Engineer: The target is a bacterial MPN domain-containing protein: MLKLEIPGYIFEDMLEQARAEAPIECCGILAGRNGRAEKLYKMANAEHRRDHFMMEPEQQFEAVRDIRSSSLDMLAIYHSHPETPARPSAEDIRLALTPNVVYVILSLQPNNGPAVKGFQIDDGTVTSVSVRIVEDQQ

The starting minibinder is: DKSKEEFFEFIDELEEELKKYDPETTKEVIEELKELRERVKNGGLTAEVGQKLLAVELKVKKIKEEYVKKHQ

Predicted structure:
Amino acid sequence: MLKLEIPGYIFEDMLEQARAEAPIECCGILAGRNGRAEKLYKMANAEHRRDHFMMEPEQQFEAVRDIRSSSLDMLAIYHSHPETPARPSAEDIRLALTPNVVYVILSLQPNNGPAVKGFQIDDGTVTSVSVRIVEDQQ
Amino acid sequence: DKSKEEFFEFIDELEEELKKYDPETTKEVIEELKELRERVKNGGLTAEVGQKLLAVELKVKKIKEEYVKKHQ
Repeated sequence: MLKLEIPGYIFEDMLEQARAEAPIECCGILAGRNGRAEKLYKMANAEHRRDHFMMEPEQQFEAVRDIRSSSLDMLAIYHSHPETPARPSAEDIRLALTPNVVYVILSLQPNNGPAVKGFQIDDGTVTSVSVRIVEDQQ
Repeated sequence: DKSKEEFFEFIDELEEELKKYDPETTKEVIEELKELRERVKNGGLTAEVGQKLLAVELKVKKIKEEYVKKHQ
């Protein structure tokens, strides 16, 4: 069963990235152990669009190499929704090619405060995954 | 270019690692690695290739974990 814990300092880095890049979607990868994130790989969004993201491919490759050399697990692929709820769009579902990670969506929708949600997406089927923000360990 | 060379070296490393494990569990992933190599050779390192590499890496890790568990 997939679940994800994100330390507060990593979550704050994700928020900072999302706010700095709004209204363009930001994206990246979370890696760690036993379902708890330990390292954040921020990615450039190759398409610079408000409602679509695509991780810069050389950064994606470098992250995979670093995850392997660090003996970490790839836990999540994340992106932001600057103006919409934390829920996968039809495009997000169609482009989800990696079934065994948590897809994390961070919403900055106005008047609601930031929201983070996780999903497993497997061949078009979406299920909710528990995401918890946990105390910092630094 | 240099990025392609590094990608091909990484694919070679994954293929070499997979030789350590059971052939029946690795054959599909080895074919996926061949496909990725051809895609990069013909079209370069694209975002789609990057996402497929993420999926392949997860499969390699799962194969390793199952091999270790089975042989312990």

Analyst: All structures and binding changes here are computed predictions, unconfirmed by measurement.

Engineer: What's the verdict on the binder edit L58Q?

Analyst: Favourable: predicted binding improves, and the edit stays. Leucine rests against the target's Thr98 and Val101. Glutamine touches target Met74, Pro99 and Val101 and hydrogen-bonds to the backbone of Pro99 and Asn100. Those bonds, impossible for a leucine side chain, probably explain the gain.

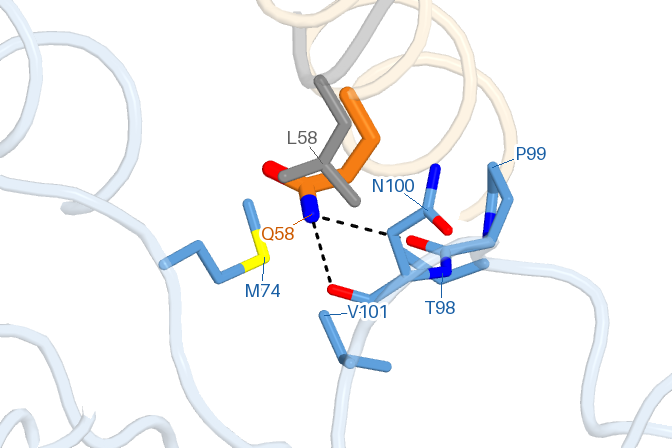
L58Q, with the old side chain gray, the new one orange, and target residues including Met74, Pro99 and Asn100 blue. Each close-up shows one of several predicted models, with close polar atoms joined by dashes; only those that persist from model to model count as bonds in the text.

Engineer: What's the binding verdict on L53V?

Analyst: Unfavourable: much weaker predicted binding than the best design so far. Leucine reaches the target's Phe61 and Val64, while the shorter valine only grazes Val64, probably leaving that hydrophobic patch poorly covered.

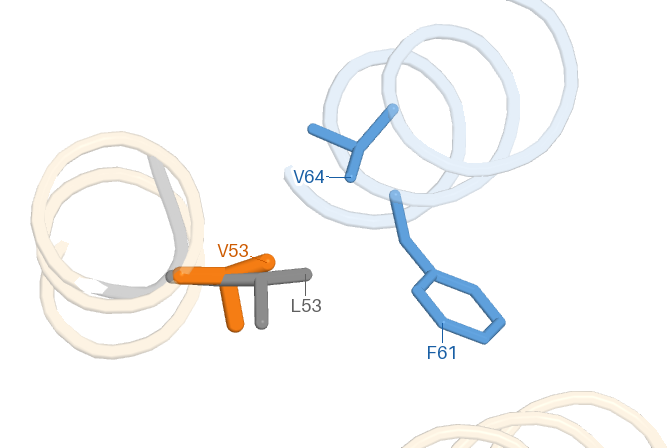
L53V beside target Phe61 and Val64.

Engineer: How would A55S with E57D change engagement with the target?

Analyst: They weaken modelled engagement. Serine adds a hydrogen bond to the backbone of target Leu97, a residue alanine only brushes. Aspartate keeps the salt bridge to target Arg68 but loses glutamate's packing against it. Shorter reach may matter, though neither edit is isolated.

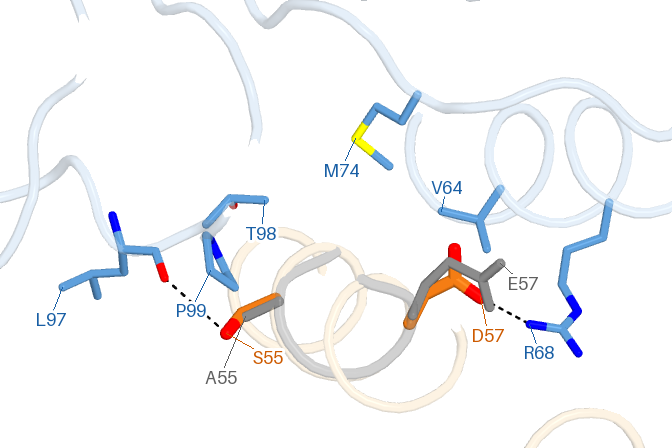
A55S and E57D with target Val64, Arg68 and Leu97.

Engineer: I only have budget for better binding. Does E57D with Q58L qualify?

Analyst: It doesn't; predicted binding drops sharply. Aspartate still pairs with target Arg68, but leucine forfeits the backbone bonds to target Pro99 and Asn100. The first trial suggests that loss contributes.

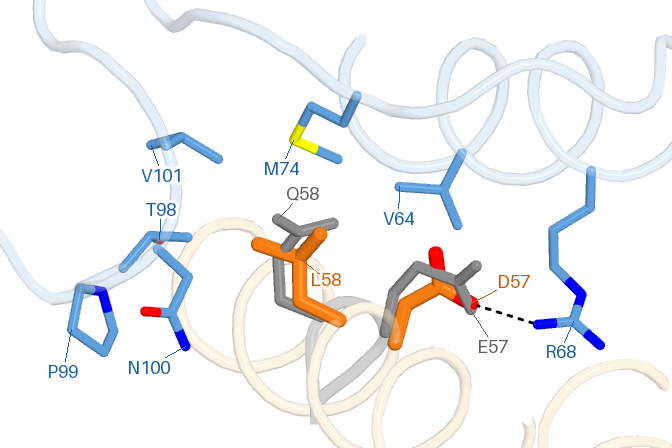
E57D and Q58L with target Arg68, Pro99 and Asn100.

Engineer: Characterise the effect of L53W on binding.

Analyst: Unfavourable: computed binding suffers badly. Tryptophan meets target Phe61 and Val64 as leucine does, but the binder's Leu45 and Leu14 lose target Phe61 and Arg68, respectively. Given valine's result, this position seems to need leucine's size and shape.

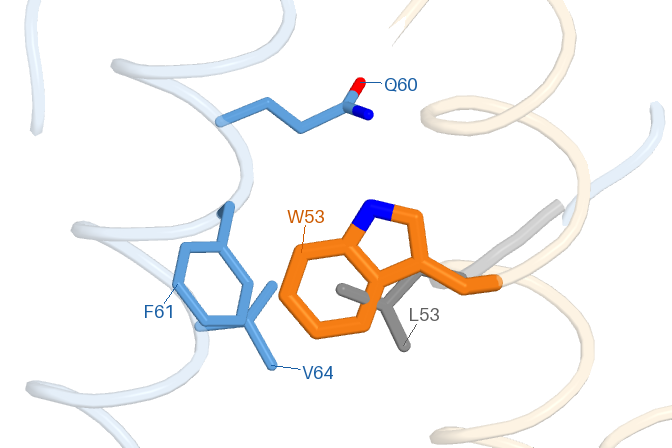
L53W near target Gln60, Phe61 and Val64.

Engineer: What's the verdict on S3L, G50A and A55V together?

Analyst: Favourable: predicted binding improves, and all three carry forward. Each turns a glancing contact into a close one: binder Leu3 with target Glu58 and Phe61, Ala50 with target Pro57 and Gln60, and Val55 with target Pro99. Added nonpolar surface plausibly fills gaps, but no single edit can take the credit.

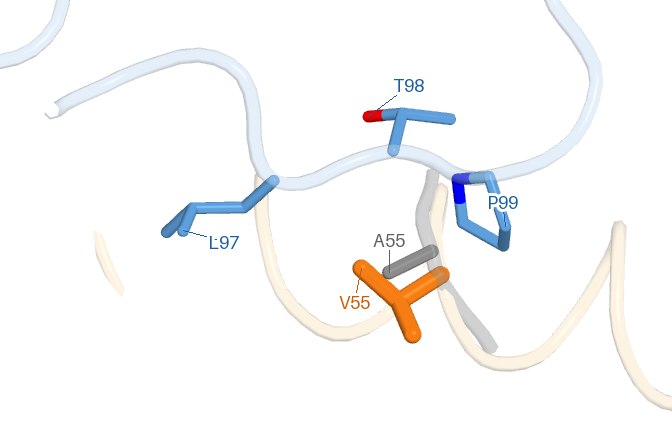
A55V beside target Leu97, Thr98 and Pro99.

Engineer: What's the binding verdict on L3T, Q51R and Q58L?

Analyst: Unfavourable: weaker expected binding. Threonine loses target Phe61. Arginine trades contact with target Phe53 and a hydrogen bond to Thr98 for contact with Leu97. Leucine again gives up glutamine's backbone bonds. Any of these could contribute.

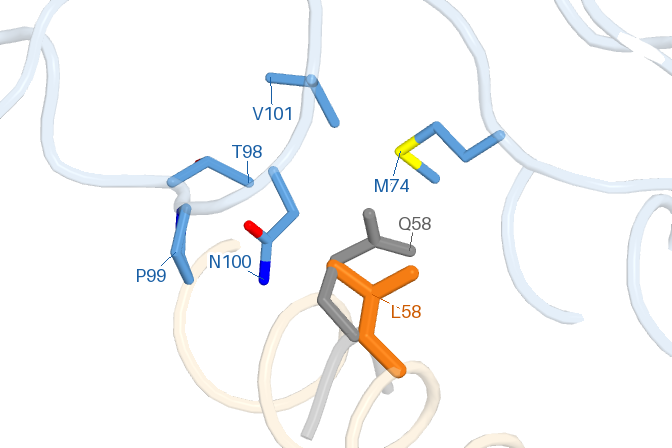
Q58L near target Met74, Pro99 and Asn100.

Engineer: How would A47P, A50L and K61Y change engagement?

Analyst: They greatly weaken predicted engagement. Proline shifts contact from target Asp51 and Phe53 to Met54 and Pro57. Leucine extends to target Phe61, perhaps crowding binder Leu45, which loses it. Tyrosine hydrogen-bonds to target Asp73 but sacrifices lysine's salt bridge there and its bond to the target's Leu72 backbone.

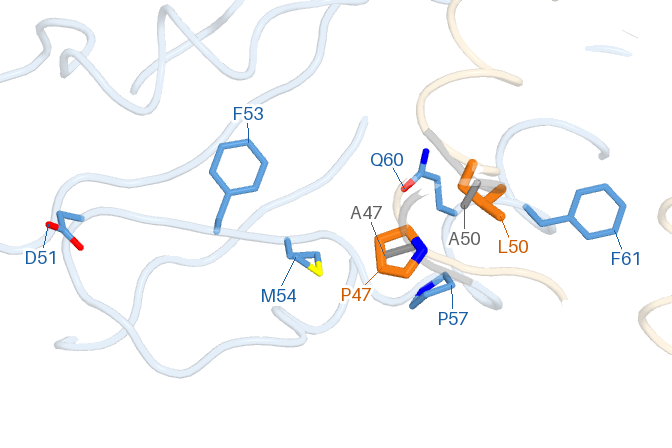
A47P and A50L with target Met54, Pro57 and Phe61.

Engineer: Do E6K, E17R and A50E qualify as an improvement?

Analyst: They don't; modelled binding falls steeply. The charge reversals remove salt bridges to the target's Arg65 and Arg68, and binder Arg17 probably repels the latter. Glutamate at binder position 50 gains a bond to the target's Met55 backbone but loses alanine's contact with Pro57.

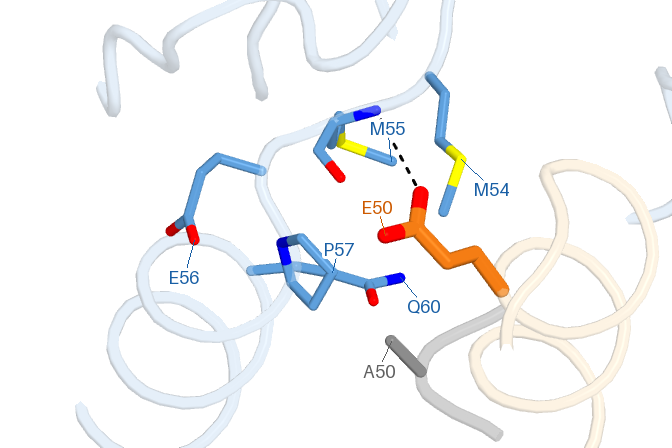
A50E beside target Met54, Met55 and Gln60.

Engineer: Characterise the effect of L45A, A47V and L53V.

Analyst: Unfavourable: predicted binding suffers greatly. Shortening both binder leucines removes their contacts with target Phe61, a likely cost given the result for L53V alone. Binder Val47 meets target Met54 and Pro57 instead of Asp51 and Phe53.

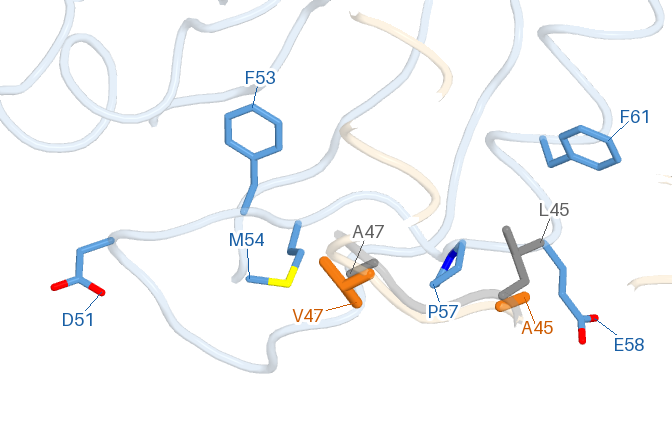
L45A and A47V with target Met54, Pro57 and Phe61.

Engineer: What's the verdict on E17I, L53V and V55R?

Analyst: Unfavourable, with far weaker computed binding. Isoleucine cannot keep the salt bridge to target Arg68, and valine scarcely reaches target Phe61; both losses may matter. Arginine lies against target Pro99, like the valine it replaces.

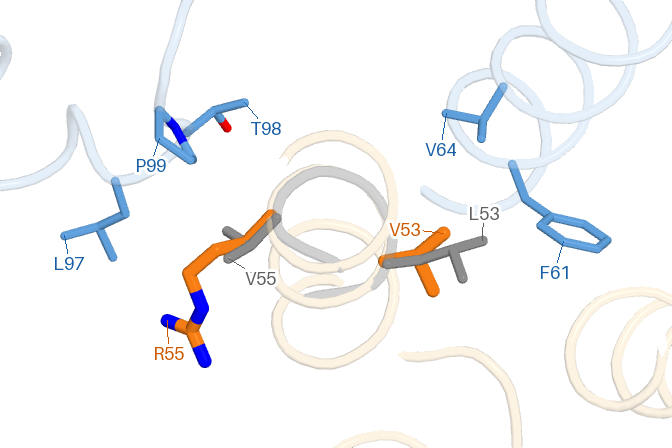
L53V and V55R with target Phe61, Val64 and Pro99.

Engineer: What's the binding verdict on E13D?

Analyst: Indifferent: no real predicted change, so it isn't kept. Neither side chain makes lasting contact with the target, which probably explains the tolerance.

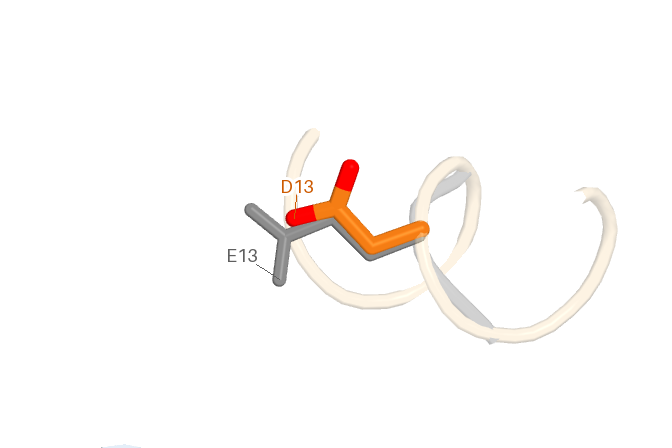
E13D, with no target residue close enough to draw.

Engineer: How would K62M change engagement?

Analyst: It leaves modelled engagement about the same and isn't adopted. Methionine reaches target Pro99, whereas lysine has no steady partner. However, binder Lys61 loses its bond to the target's Leu72 backbone, possibly offsetting that.

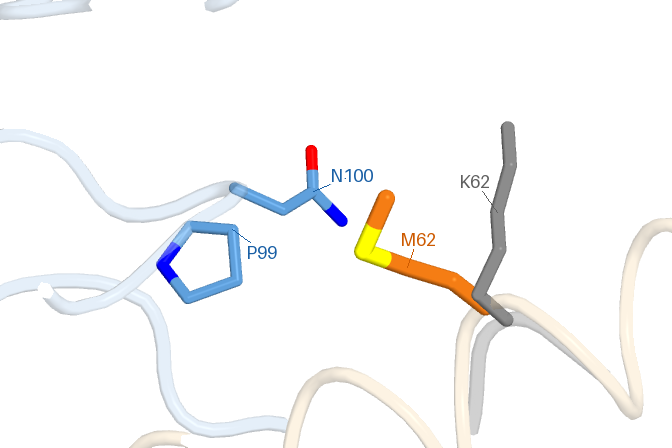
K62M near target Pro99 and Asn100.

Engineer: Does F7Y with K61R earn a place in my budget?

Analyst: It doesn't; predicted binding goes down sharply. Tyrosine keeps phenylalanine's contact with target Phe61, and arginine keeps lysine's bonds to target Leu72 and Asp73. Binder Gln58 loses its bond to the target's Asn100 backbone, but the contacts don't clearly explain so large a drop.

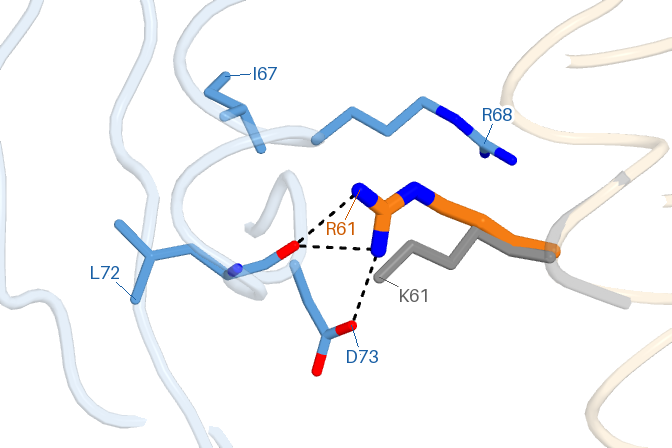
K61R beside target Leu72 and Asp73.

Engineer: Characterise the effect of L54T with K62M.

Analyst: Favourable: predicted binding improves, and both join the best design so far. Threonine keeps leucine's contacts with target Val64 and Met74 and turns simple contact with Gln60 into a hydrogen bond. Methionine again meets target Pro99. Since K62M alone is neutral, threonine probably drives the gain, although the two could cooperate.

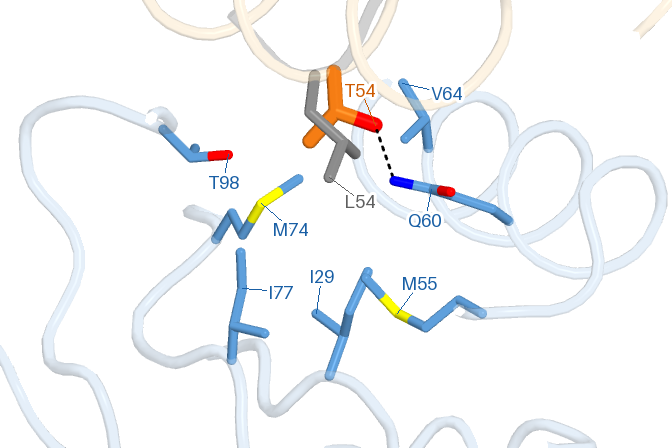
L54T among target Gln60, Val64 and Met74.

Engineer: What's the verdict on L14Q, L45Y and A50Q?

Analyst: Unfavourable, with much weaker expected binding. Binder Gln14 still touches target Arg68, Tyr45 adds a hydrogen bond to target Gln60, and Gln50 adds one to the target's Met55 backbone. Meanwhile, binder Thr54 loses its bond to target Gln60 and its contact with Val64. The larger side chains may disturb that fit.

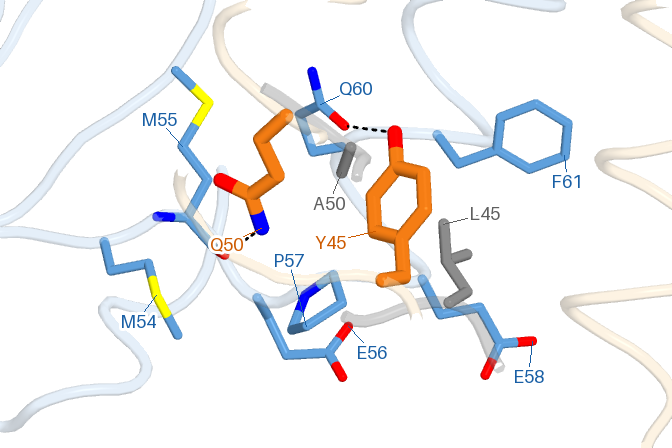
L45Y and A50Q with target Met55, Gln60 and Phe61.

Engineer: What's the binding verdict on A50L, Q51R and Q58L?

Analyst: Unfavourable: far weaker modelled binding. Binder Leu50 reaches target Phe61, while binder Leu45 loses target Pro57. Arginine, like the glutamine before it, only skims the target. Binder Leu58 gives up the backbone bonds to target Pro99 and Asn100, probably part of the cost.

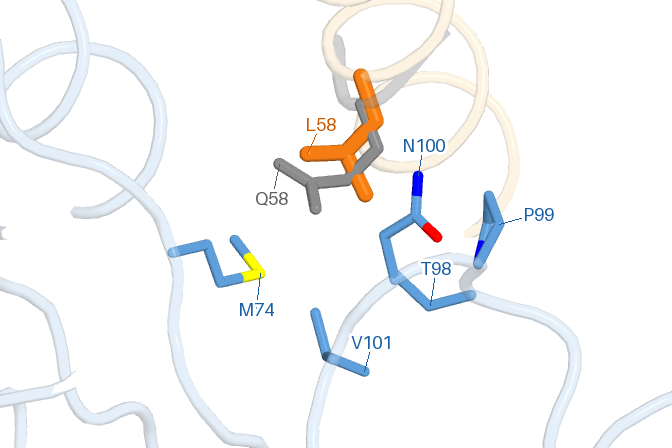
Q58L beside target Thr98, Pro99 and Asn100.

Engineer: How would F10W, A47Y and K61H change engagement?

Analyst: They greatly weaken computed engagement. Tryptophan keeps phenylalanine's contacts with target Phe61, Val64, Arg65 and Arg68, and tyrosine keeps alanine's with target Met54. Histidine hydrogen-bonds to target Asp73 but loses lysine's salt bridge and its bond to the target's Leu72 backbone. Lost charge or added bulk could be responsible.

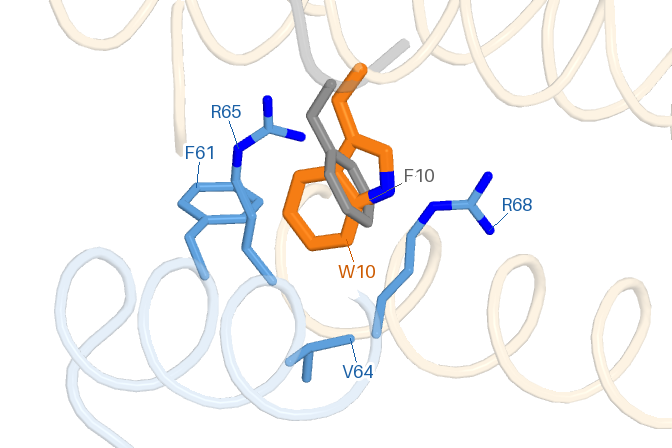
F10W with target Phe61, Val64, Arg65 and Arg68.

Engineer: Which design is best overall?

Analyst: The one carrying S3L, G50A, L54T, A55V, L58Q and K62M, predicted to bind far better than the start, with a confidently modelled interface: DKLKEEFFEFIDELEEELKKYDPETTKEVIEELKELRERVKNGGLTAEVAQKLTVVEQKVKMIKEEYVKKHQ

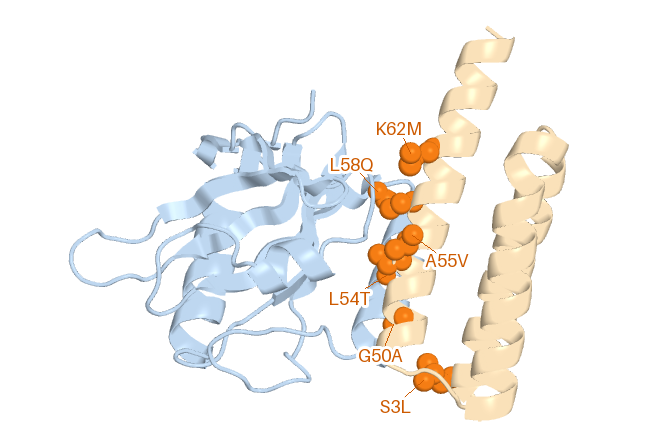
The final complex, with the target pale blue, the binder pale orange, and side chains that differ from the start as orange spheres.

Engineer: What does this target want from a binder?

Analyst: The predictions favour hydrophobic cover over target Phe61, supplied by binder Leu3, Phe7, Phe10, Leu45 and Leu53. Compact nonpolar residues appear to suit binder positions 50 and 55, against target Pro57 and Pro99.

They also favour well-placed polar groups: binder Gln58 bonding to the target's Pro99 and Asn100 backbone, and binder Thr54 to target Gln60. Charges are complementary, with binder Glu6 facing target Arg65, binder Glu17 and Glu57 facing target Arg68, and binder Lys61 facing target Asp73.

On the binder, they argue against shrinking or enlarging Leu53 and against returning position 58 to leucine. Bulk at position 50, reversed charges, a shortened Glu57 and replacements for Lys61 also look unfavourable, though that evidence comes only from combined edits.